The target, a DUF4494 domain-containing protein: MIYCQVKARLDKVQEDGSLKQVSEVYLVETDCFGVAERTVQEYIAPTASGDFDIVAIARKNYAEVLRGQEDAAEKWFHCKLNLVTLDEKSGREKKSPFDLLVNADTAMDAHKRVDEHMKGSISDYIVEKVEETKILEVFAEK

The starting design, an 81-residue minibinder: SAEEEFERFRDRMDRRAMDFVDEVGGGRLTIADLRIRRRGNEFSMVLEVEFEDEEDPELSRRTKEETEEMWREFEEYARRQ

This is the structural model for those sequences.
Amino acid sequence: MIYCQVKARLDKVQEDGSLKQVSEVYLVETDCFGVAERTVQEYIAPTASGDFDIVAIARKNYAEVLRGQEDAAEKWFHCKLNLVTLDEKSGREKKSPFDLLVNADTAMDAHKRVDEHMKGSISDYIVEKVEETKILEVFAEK
Amino acid sequence: SAEEEFERFRDRMDRRAMDFVDEVGGGRLTIADLRIRRRGNEFSMVLEVEFEDEEDPELSRRTKEETEEMWREFEEYARRQ
């Protein structure tokens, strides 16, 4: 399974009746770019007020996606971490980067969720970055 | 059916790109865009492969060769339809 980030361009009818193009970004856990495209098309189509198109599908290399639990949050944060281990040959610290996508309402909450997630880790870690993404929804392949 | 054949072709091309990035790229390549579409009798493909870090001339050459081969396979499929 991989993560596909799908960008859609939609025409939305404004209050004055005019059309405005907006972009929407989604993430799909799947093993196929075609499935990612179809998943987002099927999600958008019932509620689209005008035409829409999928304008990009990119592979993203998140190690894990931390989804909402009881009270799902509205935003998704890209968290960049480094695992810090000791290189036995050199005796120096080795940093191993990895990325998490975290459902949260604020960057502070996202960081807290990362810390909770990492509580069982036998390696030290550094949170290098917590950044809000434009992702609106994350889908899992059924 | 023609739709089923197209879906199988699209799935095969998706897998080819993913296999190349994983096996040859070694974590240094990603797929920035891959879309293969059928609109009636017209076919289109967008394929963009991107370096994660500093560009390697040998990896760049192999990537160019692979993308050109994928374009040739796509064109051959489209012509036969």

The site combined a target helix carrying F33, G34, E37 and R38 with a strand running from D53 to R59. The binder's first strand paired with that strand through backbone hydrogen bonds, while its first helix lay against the target helix. Target F33 met side chains from both, including binder M18, which also touched target I2. All structures and binding effects described here were computed, not measured. Each round was compared with the reference, the best design up to that point.

Round 1 combined L34Y and R35L in the binder's first strand. L34 had rested on target F33 and paired with the backbone of target I57; R35 had lain along target V55 to I57, hydrogen-bonding to the I54 and V55 backbone. With these mutations, predicted association deteriorated sharply. No reliable binding pose emerged. Tyrosine may have crowded F33, and leucine cannot make arginine's side-chain hydrogen bonds, but the effects were not separated.

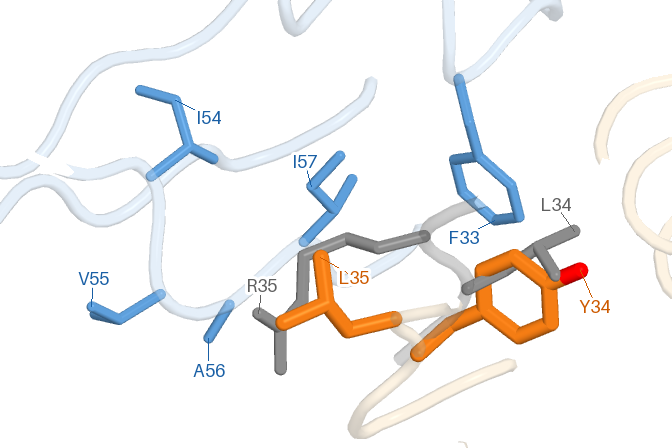
Binder L34Y and R35L with target F33 and I54 to I57; old side chains are gray, new ones orange and target residues blue. Here and below, any dashes link polar atoms that lie close in one sampled model; the text goes by what most predictions agree on, which may be fewer bonds.

Round 2 tested I31D in the same strand, where isoleucine had touched target F33 and paired with the target R59 backbone. If this mutation were made, binding would probably be severely compromised. The complex could not be modelled with confidence, plausibly because a charged carboxylate is a poor partner for a phenyl ring.

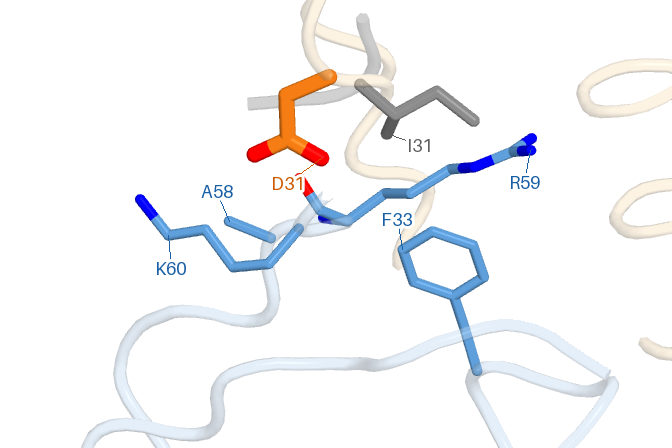
Binder I31D, overlaid on the earlier pose, with target F33, A58, R59 and K60.

Round 3 tried I31V, shortening that F33-facing side chain by one carbon. Predicted binding went far down, again without a dependable pose. Since valine is also hydrophobic and suits strands, the position seemed to need isoleucine's reach as well as its nonpolar character.

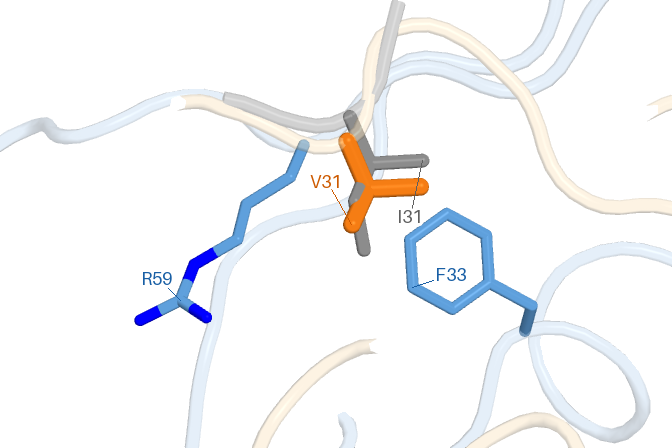
Binder I31V, overlaid on the earlier pose, with target F33 and R59.

Round 4 made R39K at a first-strand position with no stable target contact. Relative to the reference, the mutation left predicted association about the same, and it was not kept. Lysine preserved the charge and likewise made no lasting contact. A salt bridge between binder E7 and target R38 disappeared, apparently at little cost.

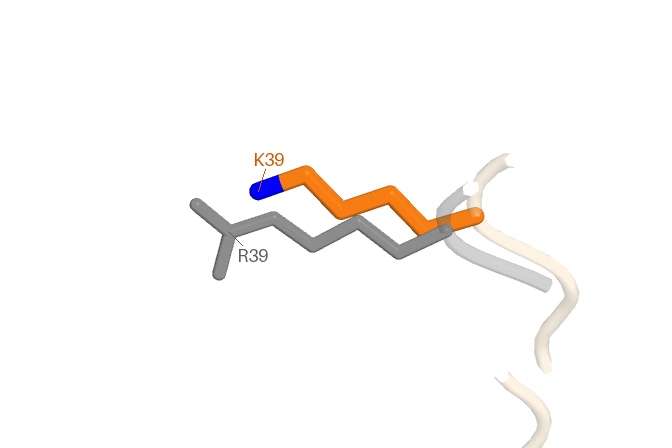
Binder R39K, with no target residue near enough to draw.

Round 5 paired E7L, at the first-helix glutamate that bridged to target R38, with R35E, at the arginine lying along the target strand. In this variant, predicted recognition was far poorer than in the reference. No convincing pose was found. Glutamate at 35 may have been repelled by nearby target E37, though the loss could not be assigned to either mutation.

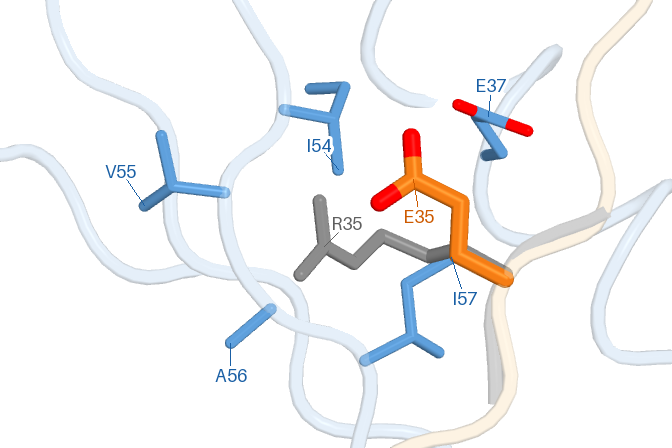
Binder R35E, overlaid on the earlier pose, with target E37 and I54 to I57.

Round 6 introduced V49I in the binder's second strand, where valine had no persistent contact with the target. With V49I, predicted association improved greatly, and this design became the reference. Isoleucine made no such contact either, so the interface did not explain the gain. Better packing within the binder was one possibility.

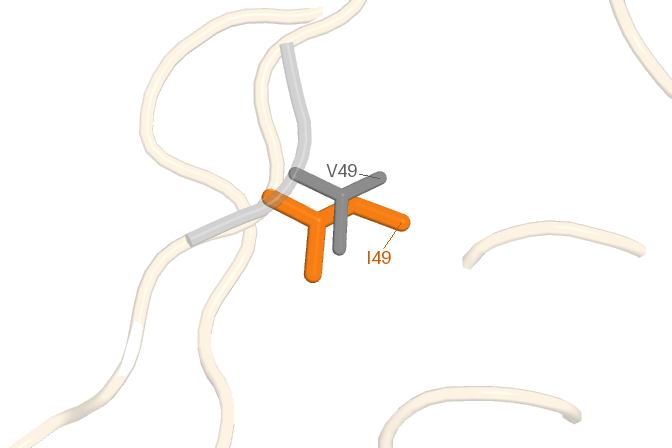
Binder V49I, with no target residue in close range.

Round 7 tested T67R in the second helix, another position without steady target contact. If this mutation alone were added to the reference, binding would probably be much weaker. The predicted pose became uncertain, and no lost contact at this position could account for it.

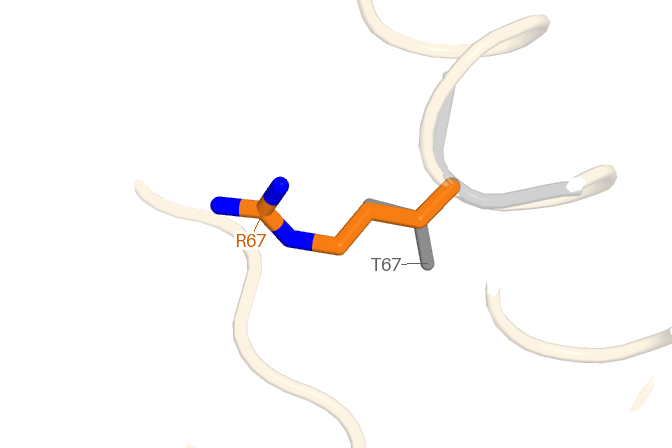
Binder T67R, overlaid on the earlier pose, with no target residue near enough to draw.

Round 8 combined D14F with I31D. D14, in the first helix, had touched target F33 and hydrogen-bonded to the backbone of F33 and G34; I31 had also leaned on F33. Predicted binding fell steeply, leaving no trustworthy pose. Aspartate can cap exposed backbone NH groups at the start of a helix, which phenylalanine cannot. However, I31D had been very damaging alone, so the cost of D14F remained unknown.

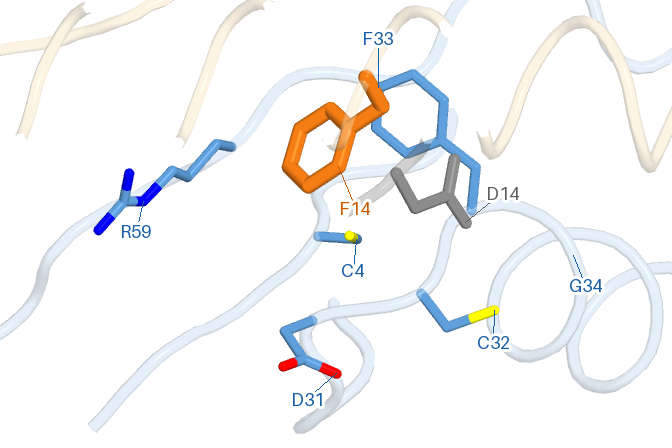
Binder D14F with target C4, D31, C32, F33, G34 and R59.

Round 9 made N41D in a binder loop, at a residue with no regular target contact. Relative to the reference, it weakened predicted association. Aspartate also stayed off the target, so the contacts offered no explanation.

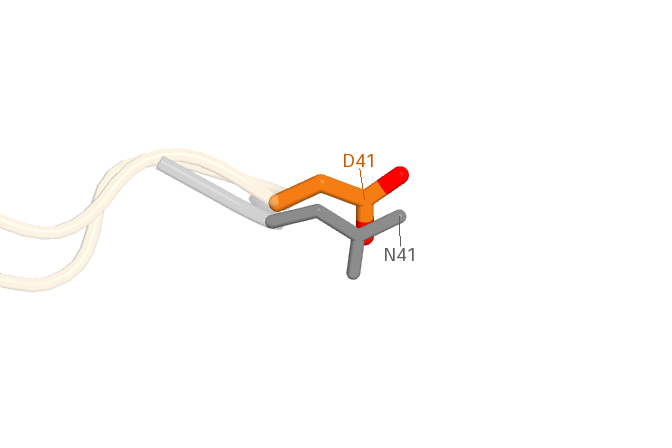
Binder N41D, with no target residue in close range.

Round 10 reversed a charge with K64E in the second helix, where lysine had not steadily engaged the target. In this variant, predicted recognition improved, and it became the reference. Glutamate formed no lasting target contact, so any benefit was presumably indirect, perhaps through charge interactions within the binder.

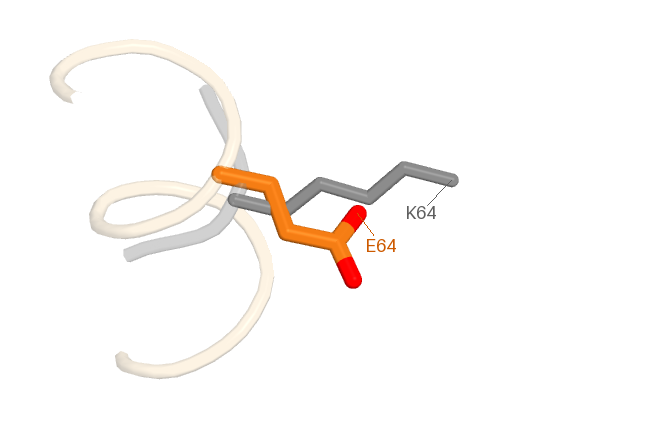
Binder K64E, with no target residue near enough to draw.

Round 11 combined T30N with T67R. T30, in the first strand, had hydrogen-bonded to the backbone of target R59, while T67 had no consistent target contact. With both mutations, predicted association improved, and both were carried forward. N30 kept the backbone bond and also packed against R59 and hydrogen-bonded to its side chain. R67 stayed clear of the target, and binder R10 lost its salt bridge to target E37. The closer engagement of R59 offered a plausible reason, but T30N was never tested alone, and the effect of T67R may have depended on the accompanying mutations.

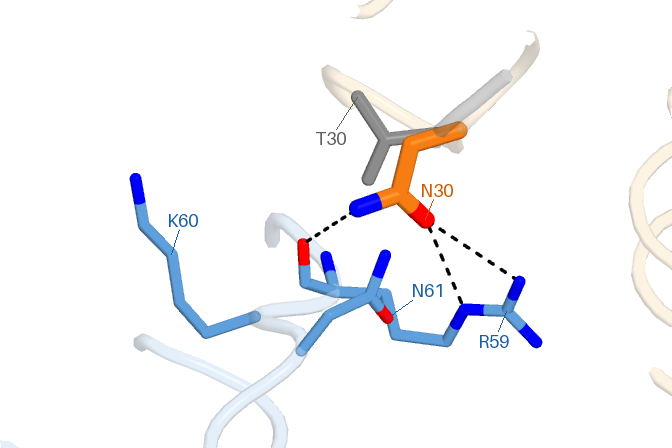
Binder T30N with target R59, K60 and N61.

Round 12 tested R10E in the first helix, where arginine had rested on target G34, close to the similarly charged target R38. If this mutation were made, binding would probably be greatly compromised. E10 formed a salt bridge with R38, but lost the G34 packing and sat near negatively charged target E37. Binder N30 also traded its hydrogen bond to the R59 side chain for one to target N61. Reversing the charge apparently exchanged one repulsion for another while giving up useful packing.

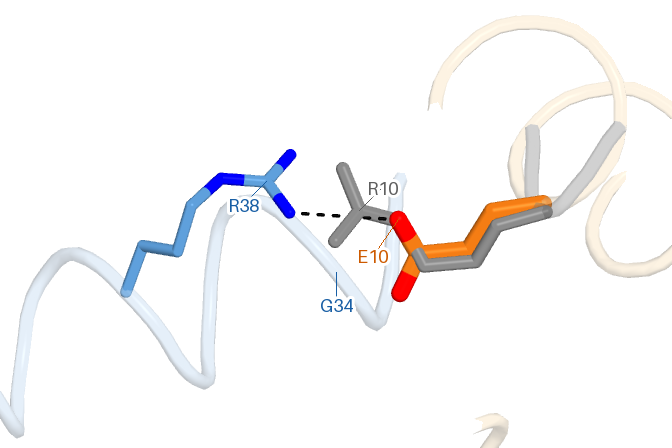
Binder R10E with target G34 and R38.

Round 13 made D33I in the first strand, where aspartate had touched target A56 and hydrogen-bonded to the target I57 backbone. Predicted binding dropped sharply, and the model gave no assured pose. Isoleucine might seem a natural neighbor for alanine, but its side chain cannot hydrogen-bond, which probably mattered more.

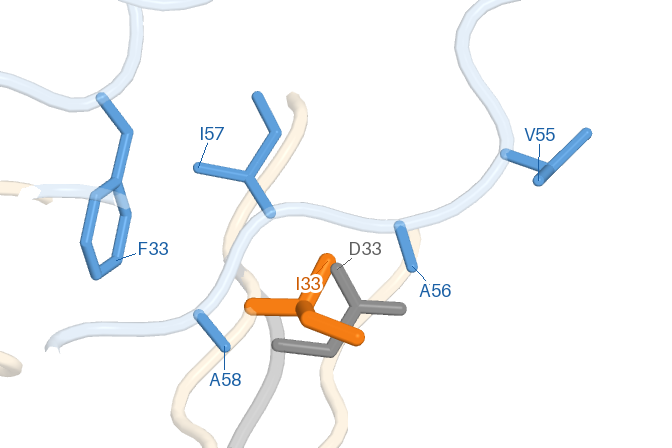
Binder D33I with target F33 and V55 to A58.

Round 14 tested R35L alone. In this reference, R35 stretched across target I54 to I57 and hydrogen-bonded to the V55 backbone. The mutation weakened predicted association. Leucine still touched V55 and I57, but lost the other contacts. Binder R10 moved from target G34 and R38 to bridge with E37, and binder D14 lost its bond to the target F33 backbone. Leucine seemed to replace only part of arginine's long nonpolar stem, and none of its polar tip.

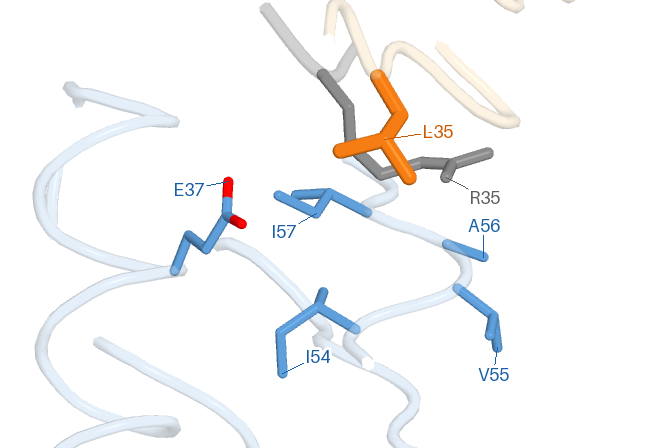
Binder R35L with target E37 and I54 to I57.

Round 15 combined D14T and D33N. Binder D14 had packed against target C32 and F33 and bonded to the F33 and G34 backbone; binder D33 had touched target A56 and bonded to the I57 backbone. In this variant, predicted recognition was far poorer than in the reference, with no credible pose. Both replacements were polar but neutral, suggesting that at least one position needed aspartate's charge or geometry.

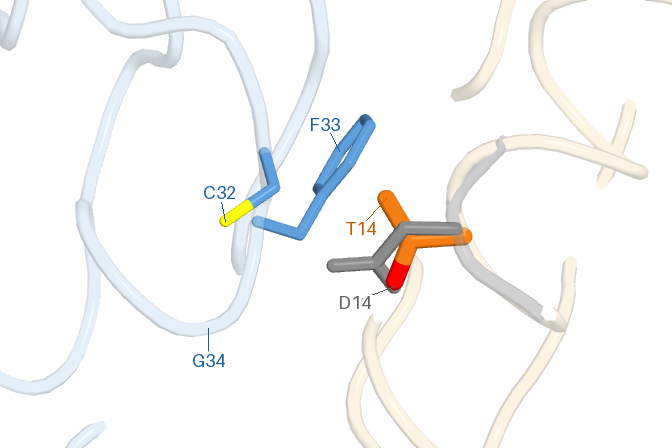
Binder D14T, overlaid on the earlier pose, with target C32, F33 and G34.

Round 16 tested N30F, at the asparagine that packed on target R59 and bonded to its backbone and side chain. With N30F, predicted association deteriorated greatly. The pose was no longer well defined. An aromatic ring can stack against arginine, but this position seemed to prefer a small hydrogen-bonding side chain, as both threonine and asparagine were.

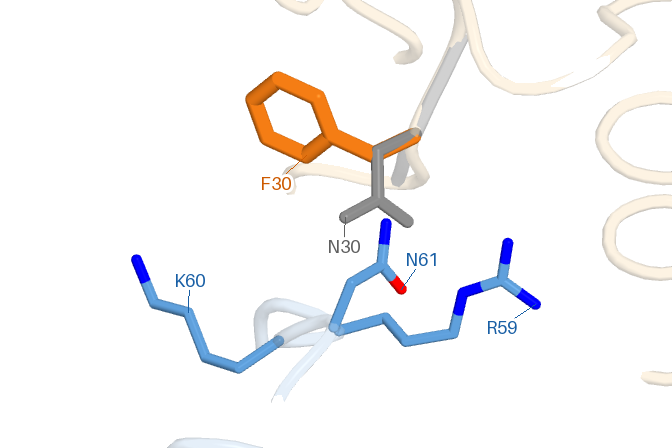
Binder N30F, overlaid on the earlier pose, with target R59, K60 and N61.

The best design overall came from round 11 and carried T30N, V49I, K64E and T67R. Its interface was modelled with confidence, and its predicted binding was far better than that of the start.

Its sequence: SAEEEFERFRDRMDRRAMDFVDEVGGGRLNIADLRIRRRGNEFSMVLEIEFEDEEDPELSRRTEEEREEMWREFEEYARRQ

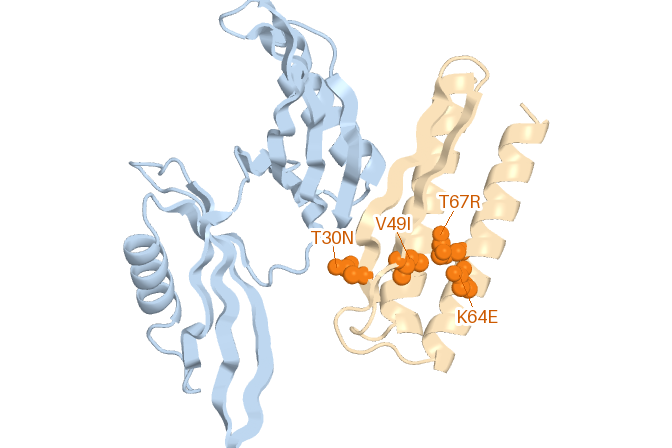
The final complex, with the target pale blue, the binder pale orange and side chains differing from the start as orange spheres.

For this target, the predictions favored a binder strand paired with target I57 and R59, and hydrophobic side chains around target F33, supplied by binder M18, I31 and L34. They favored keeping polar groups that met the target backbone: binder D14 at the start of the helix, and N30, D33 and R35 along the strand, although D14 was only ever changed alongside another residue. Binder R10 was preferred to glutamate over target G34. Salt bridges from binder D22 to target R59 and binder R37 to target E37 and D53 were present but untested. Away from the interface, binder I49 and E64 helped for reasons the contacts did not reveal.

The predictions argued against shrinking or charging binder position 31, making position 10 or 41 acidic, and replacing the hydrogen-bonding side chains at 30, 33 or 35 with hydrophobic ones.